Researcher: What is the starting design, and how does it sit on its target?

The target is a HIT family protein from Streptococcus pneumoniae: MNDTNKNQYFVYEFDTSFVEMSYSQFFEGYCILFSKEPYPSLSDMPMEFRKEFLMEMSILGDAMLEVLNAYRINYDILGNSTPVLHAHLFPRYMWKRKREEKL

The starting binder is a nanobody: QVQLVESGGGLVQAGGSLRLSCAASGSIADINIMGWYRQAPGKQRELVAAIFSVGVTNYADSVKGRFTISRDNAKNTVYLQMNSLKPGDTAVYYCNLTEVYPNGDVNYWGQGTQVTVSS

The predicted pose of the binder on its target:
Amino acid sequence: MNDTNKNQYFVYEFDTSFVEMSYSQFFEGYCILFSKEPYPSLSDMPMEFRKEFLMEMSILGDAMLEVLNAYRINYDILGNSTPVLHAHLFPRYMWKRKREEKL
Amino acid sequence: QVQLVESGGGLVQAGGSLRLSCAASGSIADINIMGWYRQAPGKQRELVAAIFSVGVTNYADSVKGRFTISRDNAKNTVYLQMNSLKPGDTAVYYCNLTEVYPNGDVNYWGQGTQVTVSS
Repeated sequence: MNDTNKNQYFVYEFDTSFVEMSYSQFFEGYCILFSKEPYPSLSDMPMEFRKEFLMEMSILGDAMLEVLNAYRINYDILGNSTPVLHAHLFPRYMWKRKREEKL
Repeated sequence: QVQLVESGGGLVQAGGSLRLSCAASGSIADINIMGWYRQAPGKQRELVAAIFSVGVTNYADSVKGRFTISRDNAKNTVYLQMNSLKPGDTAVYYCNLTEVYPNGDVNYWGQGTQVTVSS
């Protein structure tokens, strides 16, 4: 339904974060949430900034569920590659391809 | 497979200016984060400035107000304008381009350009 934004980045801005939508053939609707301040990890964030960032992440997840008709959002925060914390948000869709592609 | 070439480093007196350039061999359209890092002898490499694909910028506290990161997508080039240079800015400066993927980031690094600030 709203998965026609192939090959485009969506940009949205919260108070402590901003969103890029990164199209992937494996992760339709995948979003990246970047911290506006260059903290390398959640534990390095001042508590008030951290609270706002995490709330914004959950709000993004809720919006993705509604817009993408996804069943669940998986949240993944990795901290080793870049000294700017970012969260990966992966929409999960109903599984239709497991054992039904028999033969 | 993106190759990066830095230029613009050199020797400069304190208070002076330098402009670093980082030319990429391919398109930077899919790059999420473009940045400059520096490493002084005996120290860890540190982020100096970053610019995101959407135009948001970040700076280390030690360079805020003195350094400006920018880019020119048509030339596949990232710049660092360094003003009011101090001896403490002496380091090898590296360009980095980061593609963010679900299962990990891909980083491209330049070979580095020396900046030396004399008193």

Modeller: All structures and binding effects here are computed predictions, not experimental findings. Numbering runs sequentially along each chain, without an antibody scheme.

In CDR1 and CDR2, binder Ile33 and Phe52 cover target Phe34, with Phe52 also reaching Phe18 and Val84. Binder Asn32 and Ser53 hydrogen-bond to target Glu20. From CDR3, Val100 meets target Ile32 and Phe34, Pro102 lies among target aromatics, and Asp105 bonds to target Thr82. Framework Tyr37 and Leu47 rest against target Pro83.

Researcher: The first round is Val56Tyr, in CDR2. What happens?

Modeller: It is computed to be favorable and becomes the running best. Valine touches target Phe18, while tyrosine keeps that contact and extends to Lys36. The larger side chain probably helps by covering more surface.

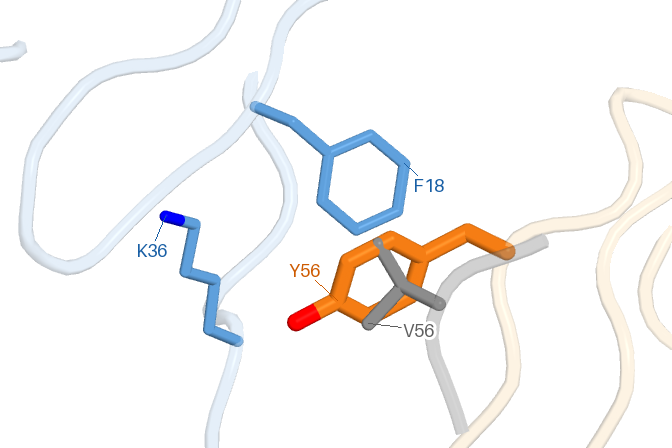
Val56Tyr beside target Phe18 and Lys36, with the old side chain gray, the new one orange and target residues blue. The close-ups each come from a single predicted structure, whose polar contacts are dashed; the text follows the consensus of the predictions, so the two can differ.

Researcher: What about Ile33Phe in CDR1 with Val100Ala in CDR3?

Modeller: The pair is computed to be unfavorable. Phe33 retains target Phe34 and adds Thr82, but Ala100 loses Phe34 and only grazes Ile32, His86 and His88. Lost hydrophobic contact could be the cost, though neither mutation is isolated.

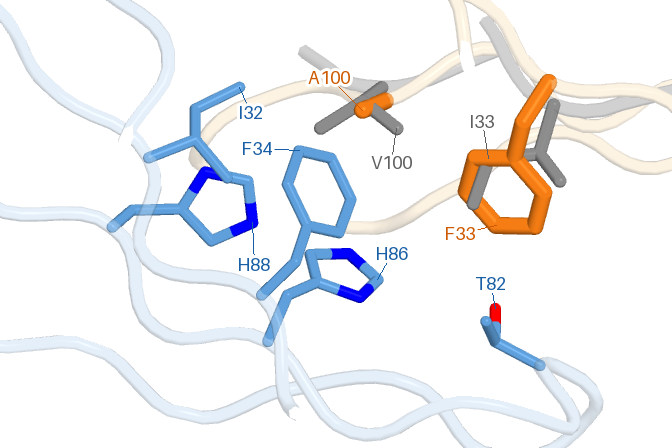
Ile33Phe and Val100Ala with target Ile32, Phe34, Thr82, His86 and His88.

Researcher: And Val100Gln?

Modeller: This is computed to be unfavorable too. Glutamine keeps valine's contacts with target Ile32 and Phe34 and adds His88, while binder Leu47 leaves target Pro38. A polar amide may be poorly suited to those nonpolar neighbors.

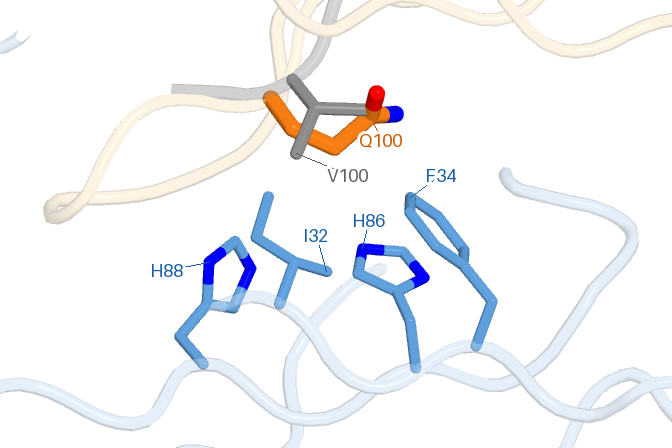
Val100Gln with target Ile32, Phe34, His86 and His88.

Researcher: How does Pro102Met fare, further along CDR3?

Modeller: It is computed to be roughly neutral, so proline stays. Both side chains lie against target Tyr30 and Phe90, suggesting that either nonpolar shape serves.

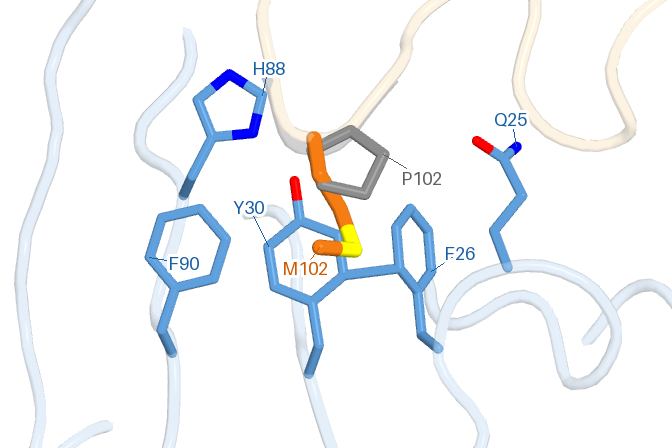
Pro102Met with target Tyr30 and Phe90.

Researcher: What does Val54Gly do in CDR2?

Modeller: The change is computed to be strongly favorable and joins Tyr56 in the running best. Valine sits against target Phe10, Val11 and Glu20, whereas glycine hydrogen-bonds to Glu20 through its backbone. Binder Ser53 regains its bond to Glu20, and binder Ile31 moves from Glu20 to target Tyr9. Removing the side chain seems to let the loop settle against the acid.

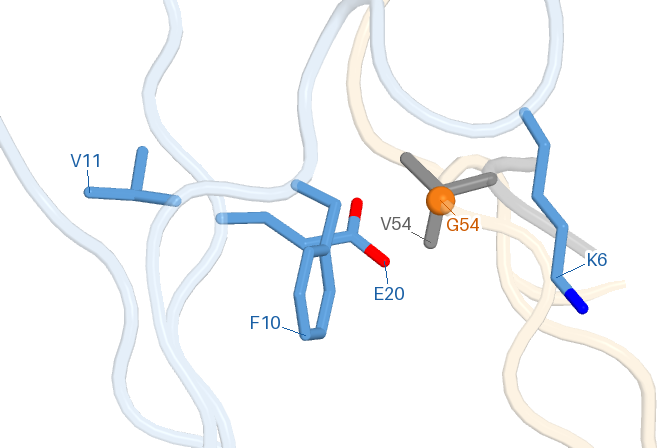
Val54Gly with target Phe10, Val11 and Glu20.

Researcher: And Asn107Tyr, in CDR3?

Modeller: That is computed to be unfavorable. Asparagine hydrogen-bonds to target Ser81. Tyrosine instead leans on Ser81 and Thr82 and bonds to the Thr82 backbone, while binder Asp105 loses its bond to Thr82. The ring may disturb a useful polar arrangement.

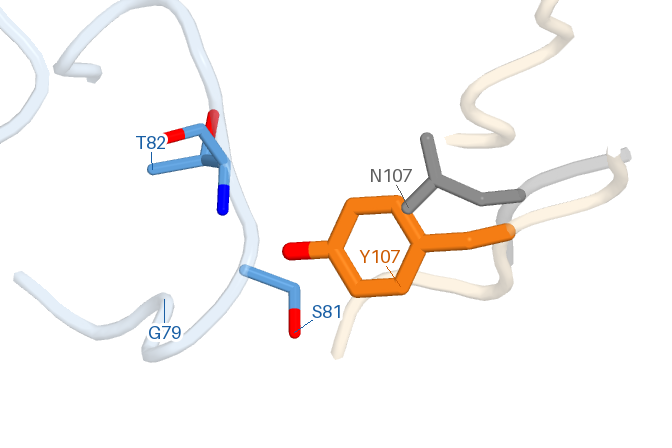
Asn107Tyr with target Ser81 and Thr82.

Researcher: What comes of Gly54Ala?

Modeller: Alanine is computed to be unfavorable. It keeps the backbone bond to target Glu20 and adds contact with Val11 and Glu20, but binder Ile31 returns from target Tyr9 to Glu20, as with valine. Even a methyl group apparently alters how the loops sit.

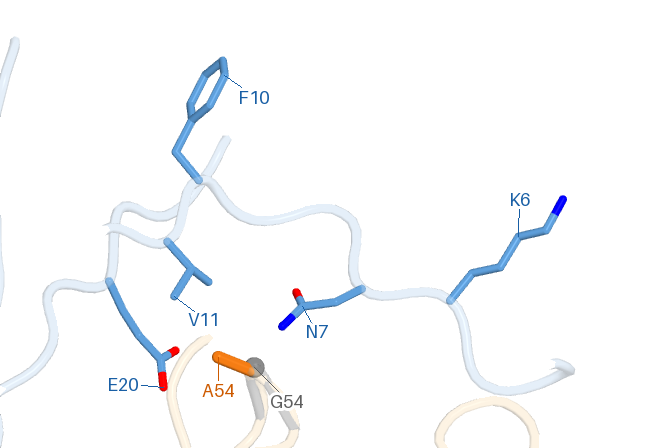
Gly54Ala with target Val11 and Glu20.

Researcher: How about Asp105Tyr in CDR3?

Modeller: It is computed to be unfavorable. Aspartate touches target Asn80 and hydrogen-bonds to Thr82 and His86. Tyrosine spreads along the target loop from Leu78 to Thr82, forming new hydrogen bonds, but loses the one to His86. A compact carboxylate may suit that histidine better, although the contacts alone would not predict this result.

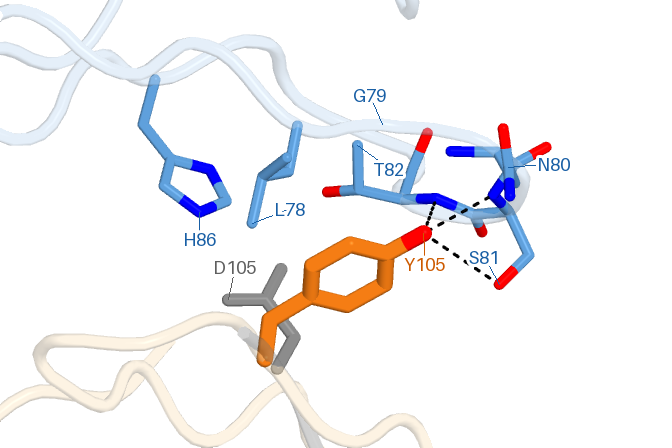
Asp105Tyr with target Leu78, Asn80, Ser81, Thr82 and His86.

Researcher: What is the effect of Asn107Gly?

Modeller: Glycine here is computed to be unfavorable. The bond to target Ser81 disappears, and no lasting contact replaces it. Taken with the tyrosine result, this suggests a preference for a modest polar side chain.

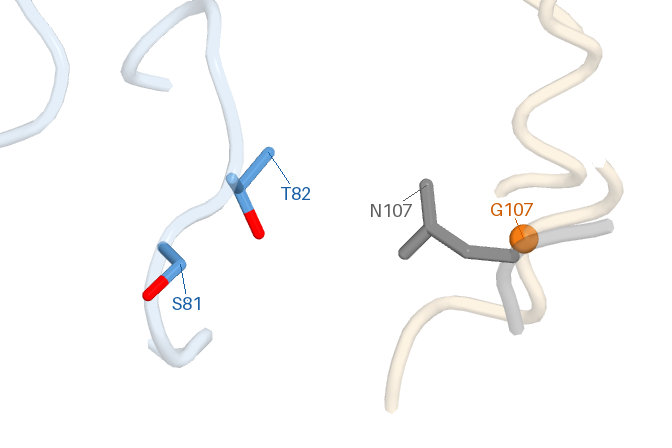
Asn107Gly with target Ser81 and Thr82.

Researcher: And Ile33Glu in CDR1?

Modeller: The mutation is computed to be unfavorable. Glutamate abandons target Phe34 to hydrogen-bond with His86 and His88. The whole pose shifts, taking binder Asp30 and Ile31 away from target Tyr9. The new polar bonds evidently do not repay what is lost.

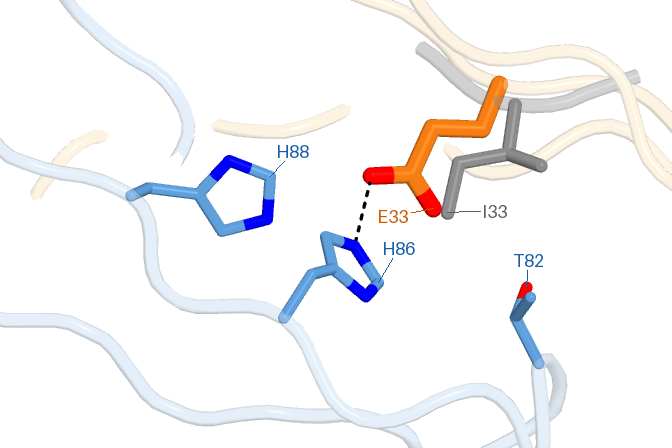
Ile33Glu with target Thr82, His86 and His88, the old binder overlaid on the new pose.

Researcher: How does Phe52His turn out, in CDR2?

Modeller: Histidine is computed to be unfavorable. It still meets target Phe18 and Phe34 but no longer reaches Val84. A smaller, more polar ring probably covers this hydrophobic patch less well.

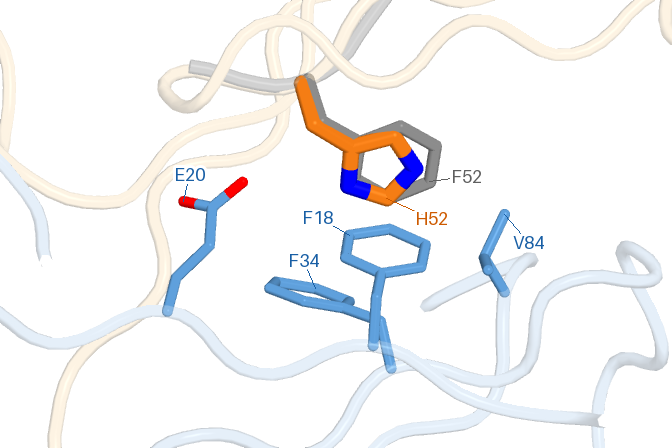
Phe52His with target Phe18, Phe34 and Val84.

Researcher: What about Ile33Tyr?

Modeller: It too is computed to be unfavorable. Tyrosine keeps target Phe34, adds Val84 and hydrogen-bonds to Thr82, while binder Asp105 loses its own Thr82 bond. As with Tyr107, the newcomer may displace a better partner.

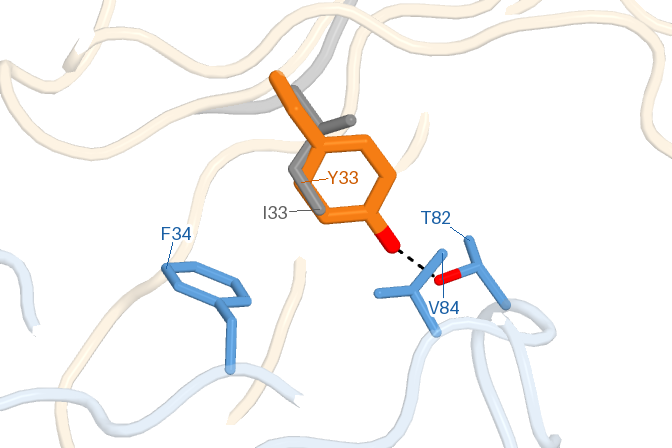
Ile33Tyr with target Phe34, Thr82 and Val84.

Researcher: What happens with Tyr56Met and Asn58Trp, both in CDR2?

Modeller: Together they are computed to be strongly favorable, and both enter the running best. Met56 keeps target Phe18 and trades Lys36 for Phe10 and Glu13. Where Asn58 bonds to the target Lys36 backbone, Trp58 lies against Glu37 and Pro38 and hydrogen-bonds to Glu37.

Elsewhere, binder Gly54 gains a backbone-to-backbone bond with target Asn7, binder Ile33 reaches target Val84, and binder Asn107 bonds to target Thr82. A flexible nonpolar chain and a broad ring plausibly improve the fit, but their shares cannot be separated.

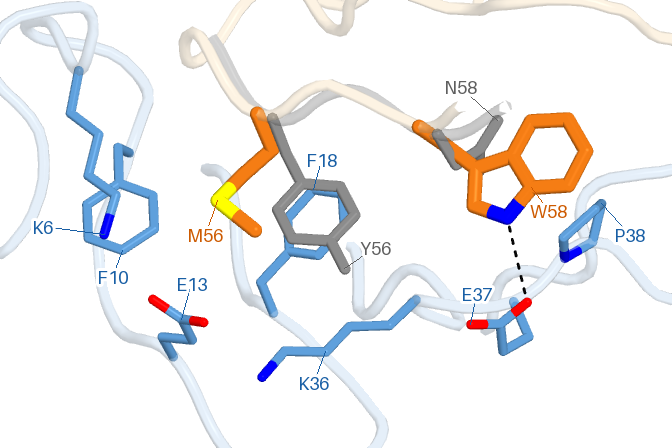
Tyr56Met and Asn58Trp with target Phe10, Glu13, Phe18, Lys36, Glu37 and Pro38.

Researcher: And Phe52Leu?

Modeller: Leucine is computed to be strongly unfavorable. It retains target Phe34 and touches Glu20 but gives up Phe18 and Val84. Binder Ile33 also loses target Val84, and binder Asp30 loses target Tyr9. Hydrophobicity alone seems insufficient without phenylalanine's span.

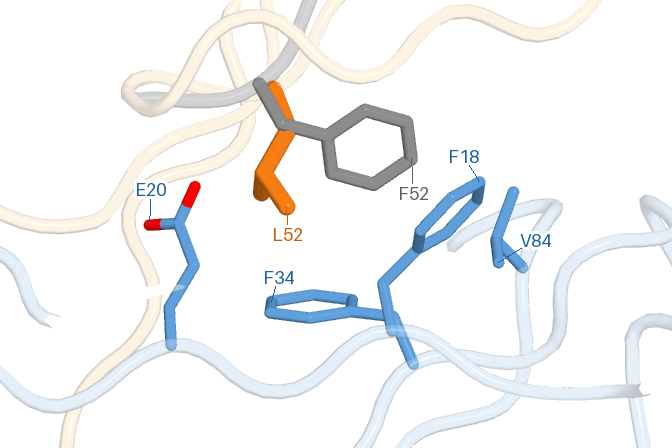
Phe52Leu with target Phe18, Glu20, Phe34 and Val84.

Researcher: What do Thr98Pro and Asn103Val do in CDR3?

Modeller: This combination is computed to be strongly unfavorable. Beforehand, Thr98 rests against target Thr82 and Asn103 just brushes target Leu78. The variant cannot be placed reliably, so its contacts offer no explanation. Proline might distort the base of the loop, but either mutation could be responsible.

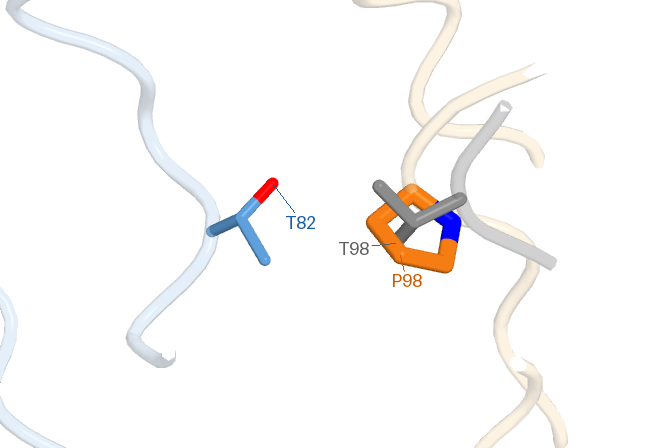
Thr98Pro near target Thr82, with the variant overlaid on the earlier design's pose.

Researcher: How does Ser53Thr fare in CDR2?

Modeller: It is computed to make little difference, and serine is kept. Threonine preserves the backbone bond to target Asn7 and exchanges the Glu20 hydrogen bond for contact with Tyr9. The loss and gain may cancel.

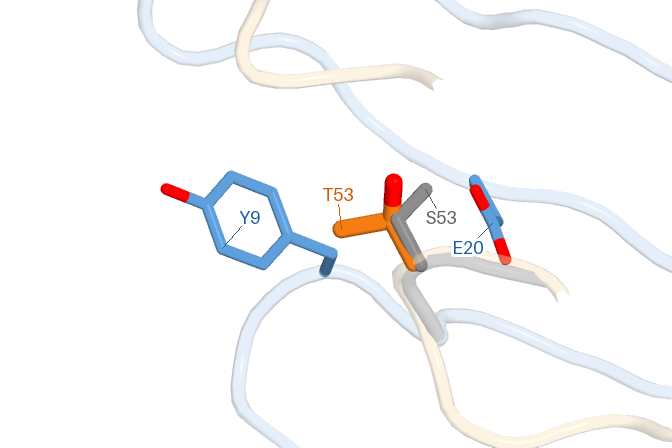
Ser53Thr with target Tyr9 and Glu20.

Researcher: And Phe52Ile with Ser53Asp?

Modeller: These are computed to be unfavorable together. Ile52 touches target Phe18, Glu20 and Phe34 but misses Val84. Asp53 loses serine's bonds to target Asn7 and Glu20 and puts a negative charge beside that glutamate. Binder Asp30 and Ile31 also leave target Tyr9. Charge repulsion, poorer packing or both could explain it.

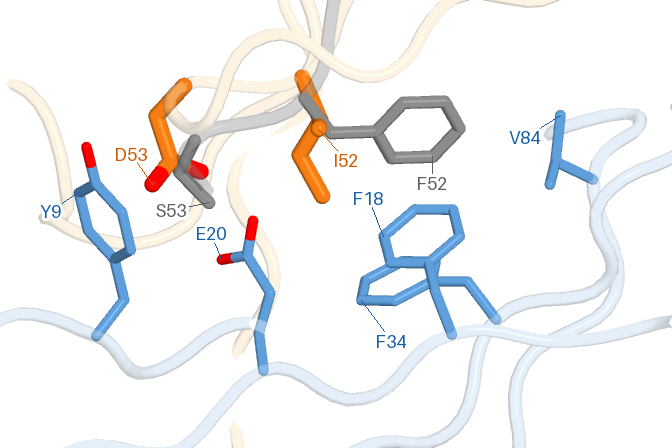
Phe52Ile and Ser53Asp with target Tyr9, Phe18, Glu20, Phe34 and Val84.

Researcher: Which design is best overall?

Modeller: The one carrying Val54Gly, Val56Met and Asn58Trp, all in CDR2. It is computed to be far more favorable than the start, with a confidently predicted interface.

Its sequence is: QVQLVESGGGLVQAGGSLRLSCAASGSIADINIMGWYRQAPGKQRELVAAIFSGGMTWYADSVKGRFTISRDNAKNTVYLQMNSLKPGDTAVYYCNLTEVYPNGDVNYWGQGTQVTVSS

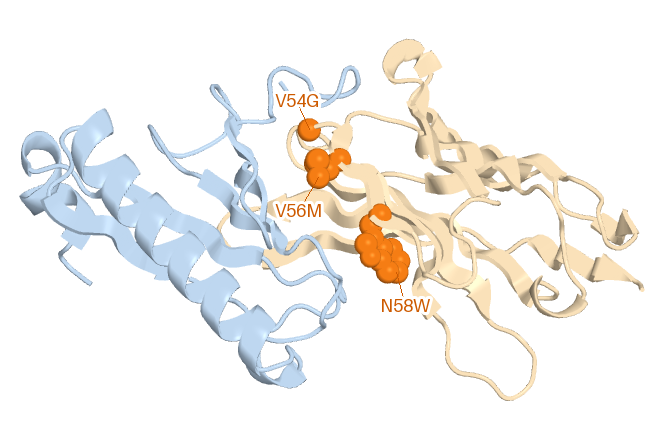
The final complex, with the target pale blue, the binder pale orange and side chains that differ from the start as orange spheres.

Researcher: So what does this target want from a binder?

Modeller: The predictions favor nonpolar cover over the target's strands. Binder Phe52 spans target Phe18, Phe34 and Val84, supported by the branched side chains of binder Ile33 and Val100. Binder position 102 accepts proline or methionine against target aromatics.

Near target Glu20 and Asn7, they favor glycine at binder position 54 and serine or threonine at 53. Methionine at 56 and tryptophan at 58 are favored as a pair, reaching target Phe10 and Pro38 respectively. Around target Ser81, Thr82 and His86, the compact polar side chains of binder Asp105 and Asn107 are preferred.

The predictions argue against shrinking binder Phe52, adding a side chain at 54, placing glutamate at 33 or glutamine at 100, and putting tyrosine at 33, 105 or 107, even where it adds contacts. Aspartate at 53 and proline at 98 are also suspect, though each appears only alongside another mutation.